How does a binder grip a surface that is rich in charge and offers only scattered nonpolar patches? That is the problem at this site on a DUF3024 domain-containing protein from Pseudonocardia thermophila, where acidic side chains mingle with arginines, leucines and a tyrosine across strands and loops. The binding effects and structures described here come from computation, not from experiment.

The target sequence is: MSMVLAEEVRRRVAQWCAAQVSGVERRHRQVGYTVRGEVVTIADRRAPRYPELSTSWTSEPLVQLRLEDPAAGRWVAYRPGAEEGTWEPAGRSGEDPVALLDDVLAATR

The starting binder, a nanobody, is: QVQLVESGGGLVQAEGSLRLSCLVSGDVFADYSLGWYRQAPGKQREFVARIDYFGIAYYADSVRGRFTISKDNSKKTLYLQMGSLQPEDTAVYYCRLSPFMGYWGQGTQVTVSS

In silico complex, binder last:
Amino acid sequence: MSMVLAEEVRRRVAQWCAAQVSGVERRHRQVGYTVRGEVVTIADRRAPRYPELSTSWTSEPLVQLRLEDPAAGRWVAYRPGAEEGTWEPAGRSGEDPVALLDDVLAATR
Amino acid sequence: QVQLVESGGGLVQAEGSLRLSCLVSGDVFADYSLGWYRQAPGKQREFVARIDYFGIAYYADSVRGRFTISKDNSKKTLYLQMGSLQPEDTAVYYCRLSPFMGYWGQGTQVTVSS
């Protein structure tokens, strides 16, 4: 049961990420995700343009979702913190992680 | 080759203002996150401010409300407007290109006298 739930969330997040970038833009930009336990992390990824800097795609963190009340199915959203590599509460939560992604990112645009 | 060159440091009285600049060579300026860090003598380098891919600014608590980070894409220049300066703001200020390790400028000295 919990494995089916996690797989469905992953699938919906993957679809959401793919929809953020047009086919032409995908040559140099992606929206990526990782799932680690009950934590989903979304990042803006960009293709390397200068080999002296990096030969790998870079990641800029966008939002992190944490399933903080599994019984209620409640996700809590986090934004990048002031210091690089940290997270702080975005002040939003909900039962639909994809709707929560839209809500948090719309508020920052 | 990507280079970062800071300028605008100097000696200023407490409550004074300074504007730091960081010129970034190459076409990378609009594609990556940029920030300011500072290091006082005998202390670890600490975060001051950053501006991400999307132009959103972030500040350390110690400078929030006094400092403003901005960038001008046409001039490939990152700015730090520093106001209400205090002696504890005395440090070498560094420009950083994120997320790459080792991509820092040479630093510019800011000295705030009482």

Residues are numbered sequentially along each chain, without an antibody numbering scheme. Every substitution is in the binder, and each mutant is compared with its parent, the best design up to that point.

What happens with aspartate 27 to tyrosine in CDR1 and aspartate 52 to lysine in CDR2? The mutant is predicted to bind far more weakly. In the parent, Asp27 makes a backbone hydrogen bond to target Tyr50, and Asp52 lies near the like-charged target Glu60. A lysine might seem a natural partner for that glutamate, but no reliable complex emerges, and the two effects cannot be separated.

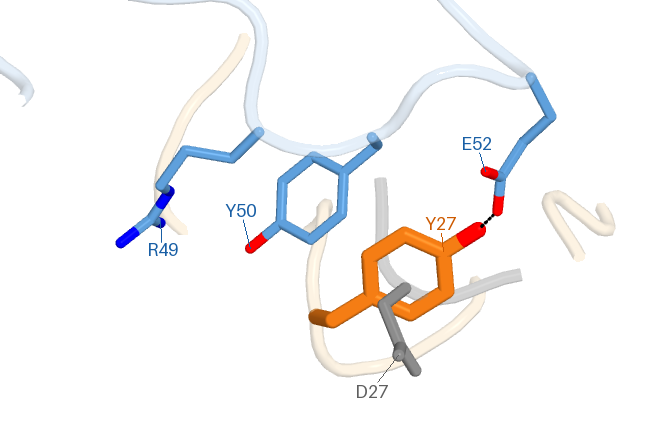
Aspartate 27 to tyrosine near target Arg49, Tyr50 and Glu52, with the old side chain gray, the new one orange and target residues blue. Dashes in these pictures mark polar contacts in a single prediction; some don't hold up in repeat predictions, and the text doesn't count them.

How about tyrosine 58 to phenylalanine in CDR2, with tyrosine 103 to glutamine in CDR3? The predicted effect is strongly negative. Tyr58 rests against target Pro80, Gly81 and Ala82, while Tyr103 covers target Leu53 and hydrogen-bonds to the backbone of target Glu52. One position loses a hydroxyl and the other a ring. The mutant's placement is uncertain, and either loss could be responsible.

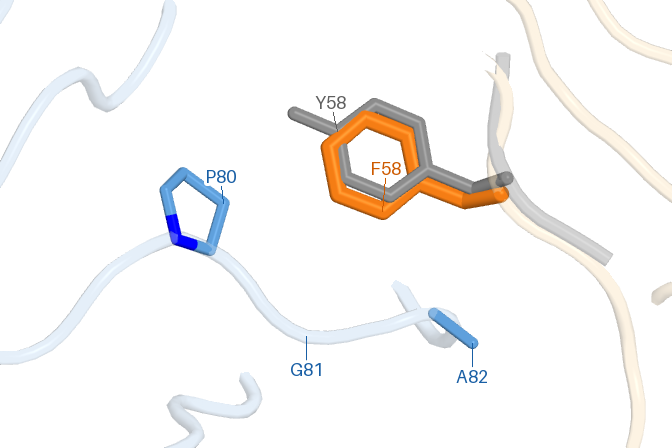
Tyrosine 58 to phenylalanine beside target Pro80, Gly81 and Ala82.

What does tyrosine 53 to proline do in CDR2? It is expected to reduce affinity. The tyrosine lies against target Arg46 and Glu60, whereas proline only grazes Arg46. Binder Asp31 gains a salt bridge to Arg46 and Asp52 no longer sits near Glu60, but these changes apparently cannot make up for the missing ring.

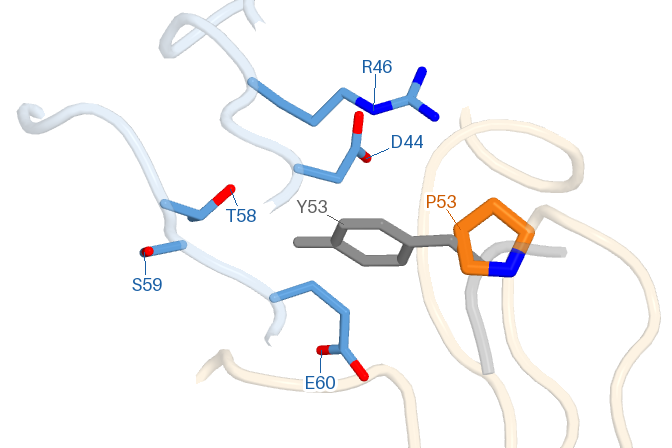
Tyrosine 53 to proline, with target Asp44, Arg46 and Glu60.

Suppose the substitutions are tyrosine 53 to phenylalanine and, in CDR3, proline 99 to leucine? This mutant is predicted to bind much more weakly, with no dependable binding geometry. Phenylalanine keeps the ring that meets target Arg46 and Glu60 but lacks the hydroxyl. Leucine replaces a rigid residue that lightly brushes target Thr58 and Glu84. This pair alone cannot tell us which matters.

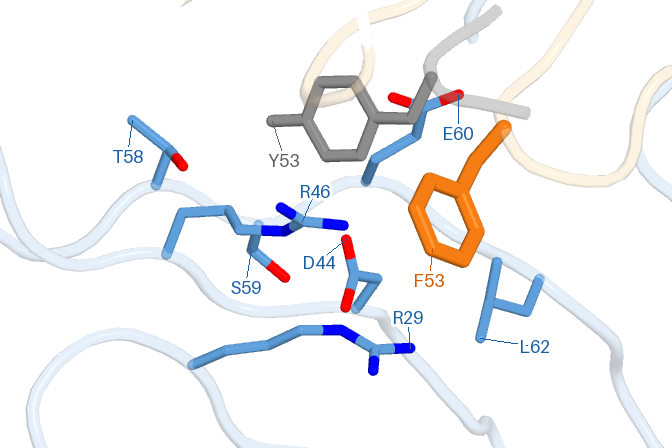
Tyrosine 53 to phenylalanine among target Asp44, Arg46, Glu60 and Leu62.

What comes of isoleucine 56 to lysine in CDR2? Predicted affinity is essentially unchanged, and the parent is retained. Ile56 only skims target Thr108, and lysine finds no lasting partner, suggesting a peripheral position. Binder Phe100 also loses contact with target Thr58, at no evident net cost.

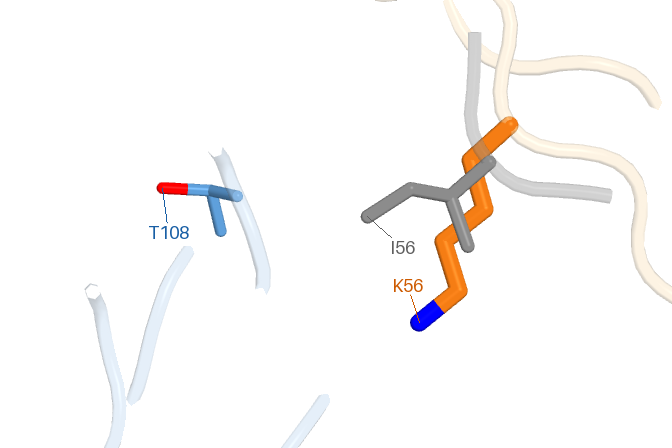
Isoleucine 56 to lysine near target Thr108.

And proline 99 to leucine by itself? The predicted effect is strongly negative, and the complex cannot be placed with confidence. Proline's faint contacts with target Thr58 and Glu84 hardly explain this. Its ring restricts the backbone, so it may hold CDR3 in shape. This substitution could also account for the earlier result alongside phenylalanine 53.

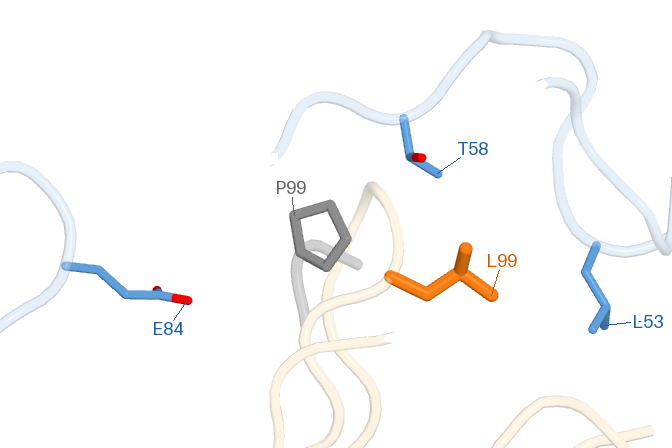
Proline 99 to leucine, with target Leu53, Thr58 and Glu84.

What follows from aspartate 52 to tryptophan? It is expected to reduce affinity sharply. The substitution removes the negative charge beside target Glu60, yet yields no convincing complex. The large indole may simply not fit there.

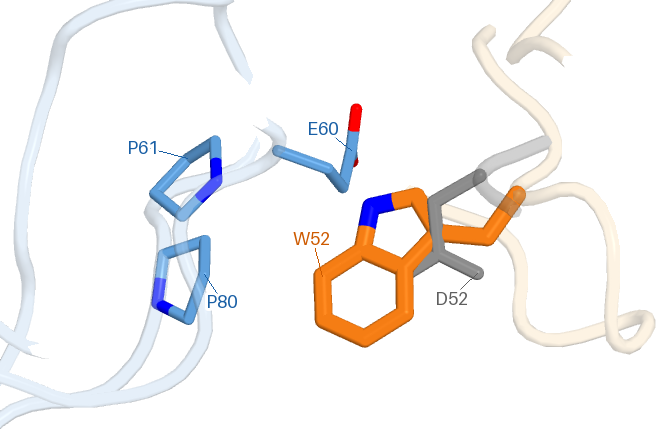
Aspartate 52 to tryptophan, overlaid on the parent's pose near target Glu60, Pro61 and Pro80.

How does tyrosine 103 to isoleucine fare? The mutant is predicted to bind more weakly. The hydrogen bond to the backbone of target Glu52 disappears, and isoleucine scarcely reaches target Leu53. Binder Leu97 loses Leu53 too, and Phe100 loses target Thr58, although Arg50 gains contact with target Glu84. Hydrophobicity alone seems a poor replacement for tyrosine's reach and hydrogen bonding.

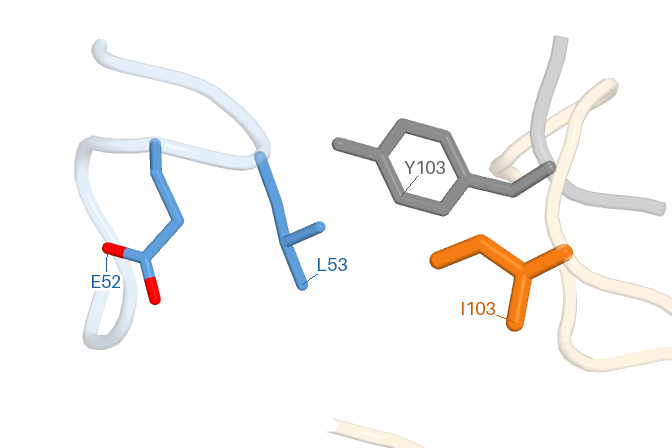
Tyrosine 103 to isoleucine beside target Glu52 and Leu53.

What of phenylalanine 54 to asparagine in CDR2, with serine 98 to lysine in CDR3? The predicted effect is large and negative. In the parent, Phe54 leans on target Asp44 and Leu62, and Ser98 hydrogen-bonds to target Glu84. Asparagine offers less nonpolar surface, and lysine needs more room than serine. Without a trustworthy structure, neither can be singled out.

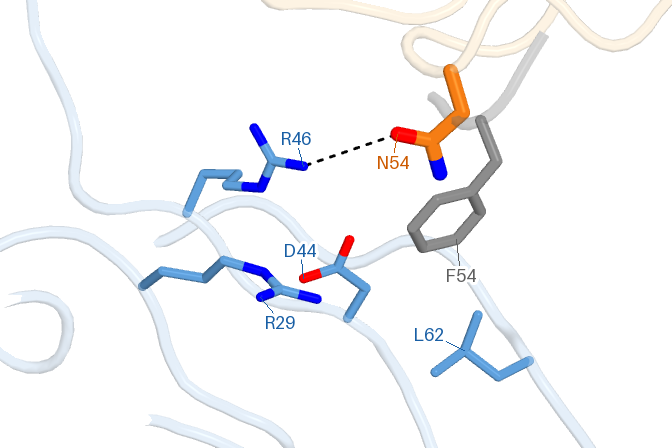
Phenylalanine 54 to asparagine near target Asp44, Arg46 and Leu62.

What is the effect of valine 28 to alanine in CDR1? It is expected to reduce affinity. Valine touches both target Tyr50 and Leu53, while alanine keeps only Tyr50, adding a backbone hydrogen bond to it. Among other shifts, binder Leu97 leaves Leu53 and Tyr103 loses its bond to target Glu52. Valine's bulk probably supports the cluster around this target loop.

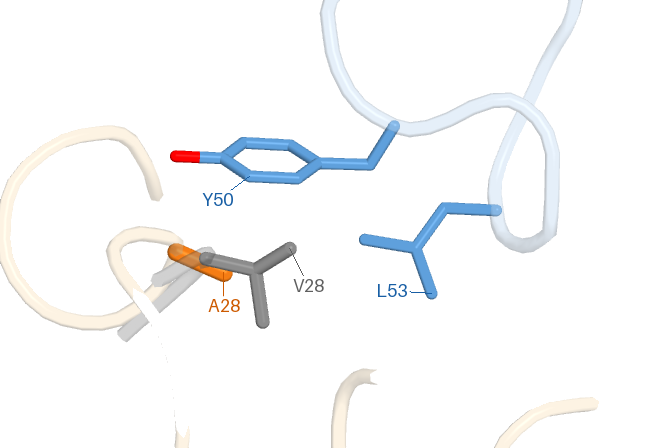
Valine 28 to alanine beside target Tyr50 and Leu53.

Where do tyrosine 59 to histidine in CDR2 and serine 98 to isoleucine lead? The mutant is predicted to bind more tightly and becomes the parent. Histidine, like tyrosine, only brushes target Ala82. Isoleucine trades the serine's hydrogen bond for packing against target Glu84, whose side chain has nonpolar carbons as well as a charge. Elsewhere, binder Tyr53 gains hydrogen bonds to the side chain and backbone of target Asp44, Asp52 packs against target Glu60, and Phe100 loses target Thr58. The credit belongs to the pair.

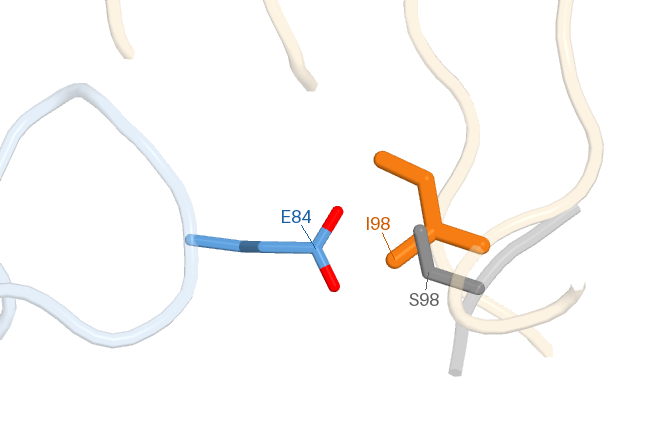
Serine 98 to isoleucine beside target Glu84.

What happens with serine 33 to aspartate in CDR1 and isoleucine 56 to valine? They are expected to reduce affinity greatly, and the binding mode is unresolved. Ser33 hydrogen-bonds to target Glu60, so aspartate would bring another negative charge toward it. Repulsion is the likelier explanation, since Ile56 has no stable contact and tolerated lysine earlier, but it is not isolated here.

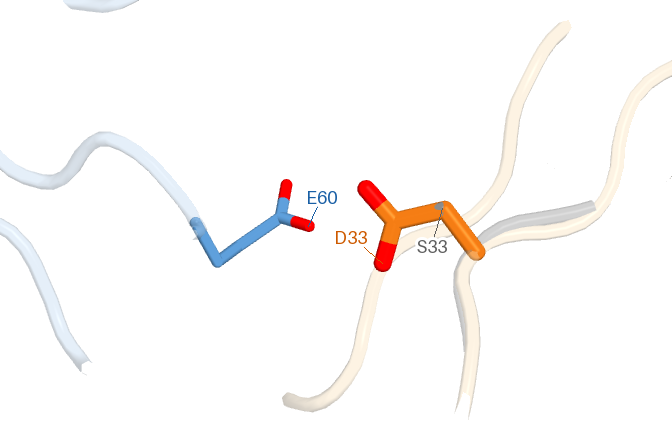
Serine 33 to aspartate, overlaid on the parent's pose near target Glu60.

How does tyrosine 53 to proline behave together with tyrosine 58 to glutamate? The mutant is predicted to bind far more weakly and has no credible docked structure. Proline removes a tyrosine that now bonds to target Asp44 besides covering Arg46 and Glu60. Glutamate replaces the ring on target Pro80, Gly81 and Ala82 with a charge near an acidic loop. Both may contribute.

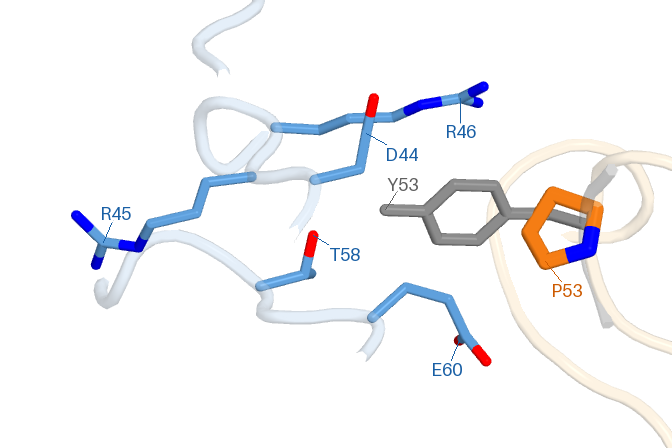
Tyrosine 53 to proline, overlaid on the parent's pose near target Asp44, Arg46 and Glu60.

What about serine 33 to glycine? It is expected to enhance affinity, and this mutant becomes the parent. Glycine gives up the hydrogen bond to target Glu60 and makes no persistent contact. Binder Arg50 loses a salt bridge to Glu60, Asp52 stops packing against it, and Tyr32 leaves target Thr58. In exchange, Tyr53 hydrogen-bonds to target Arg46 and Phe100 regains Thr58. The added room or flexibility may let the loops settle better.

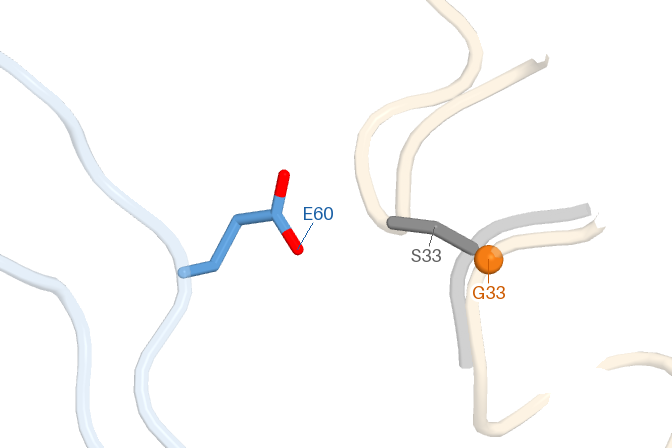
Serine 33 to glycine near target Glu60.

What does arginine 50 to histidine do in CDR2? The predicted effect is strongly negative, leaving the binder's position in doubt. Arginine hydrogen-bonds to the backbone of target Gly81 and Ala82. Histidine is shorter and mostly neutral, so it probably cannot reproduce that grip on the acidic loop.

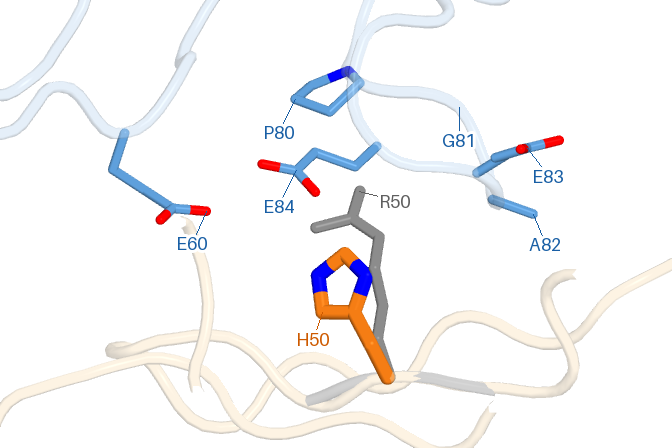
Arginine 50 to histidine, overlaid on the parent's pose near target Glu60 and the stretch from Pro80 to Glu84.

And aspartate 52 to threonine, with histidine 59 to tyrosine? The mutant is predicted to bind much more weakly. Threonine packs against target Glu60 without a like charge, and the restored tyrosine just skims target Ala82. Binder Arg50 recovers its salt bridge to Glu60, Tyr53 switches its hydrogen bond from target Arg46 to Asp44, and Phe100 loses target Thr58. These contacts do not explain so large a drop, and either substitution could be the cause.

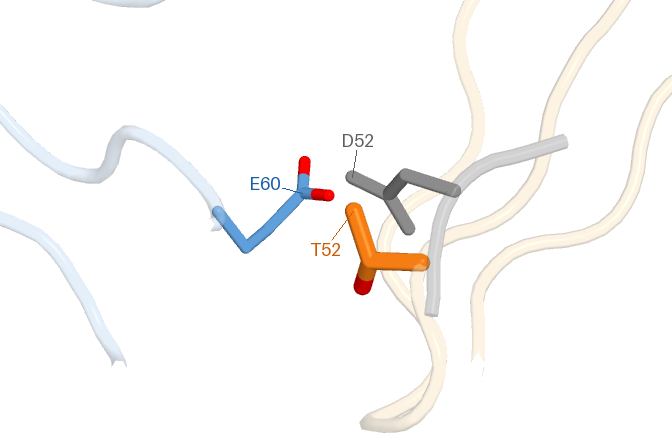
Aspartate 52 to threonine beside target Glu60.

What results from leucine 34 to lysine in CDR1, with proline 99 to leucine? They are expected to reduce affinity markedly. Neither residue at 34 holds a target contact, though lysine could disturb the nanobody's core. Pro99 rests on target Thr58 in this parent, whereas leucine turns to target Leu53. Binder Leu97 and Phe100 both lose Leu53, and Tyr32 exchanges target Tyr50 for Thr58. That fits a shaping role for proline, although lysine may add to the loss.

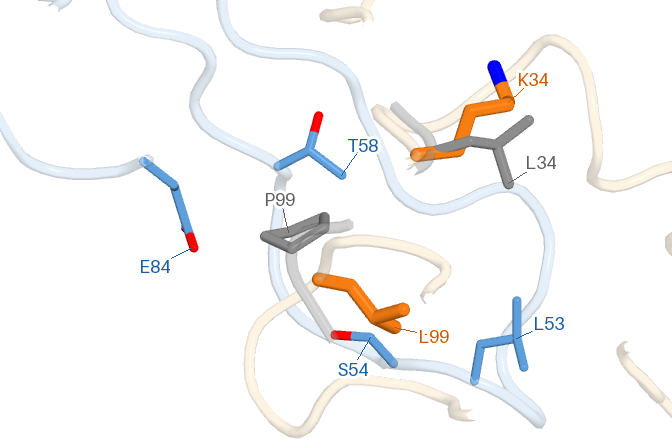
Proline 99 to leucine and leucine 34 to lysine, with target Leu53, Ser54, Thr58 and Glu84.

The best design overall carries serine 33 to glycine, tyrosine 59 to histidine and serine 98 to isoleucine. It is predicted to bind more tightly than the starting nanobody, with moderate confidence in the modelled interface.

Its sequence is: QVQLVESGGGLVQAEGSLRLSCLVSGDVFADYGLGWYRQAPGKQREFVARIDYFGIAYHADSVRGRFTISKDNSKKTLYLQMGSLQPEDTAVYYCRLIPFMGYWGQGTQVTVSS

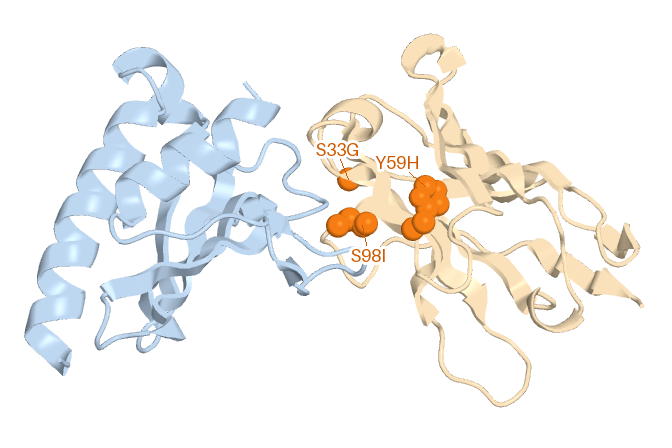
The final complex, with the target pale blue, the binder pale orange and side chains that differ from the start shown as orange spheres.

What, then, does this target want? The predictions favor nonpolar and aromatic side chains around its Tyr50 and Leu53, supplied by binder Val28, Tyr32, Leu97, Phe100 and Tyr103, with proline at 99 apparently shaping CDR3. On the target's strands they favor tyrosine at binder position 53, against Arg46 and Glu60, with Phe54 covering Leu62. The target loop from Gly81 to Glu84 is held by binder Arg50, helped by Phe47, Tyr58 and Arg96, while binder Asp31 pairs with target Arg49. Of these residues, only Val28, Arg50, Tyr53, Pro99 and Tyr103 are tested by single substitutions.

The predictions also favor glycine at binder position 33 and the pairing of His59 with Ile98. They argue against trimming the side chains at 28, 50, 53 and 103, against leucine at 99 and probably against an acid at 33. They also counsel keeping Asp52 despite its like-charged neighbor, since every mutant that replaces it is predicted to bind far more weakly.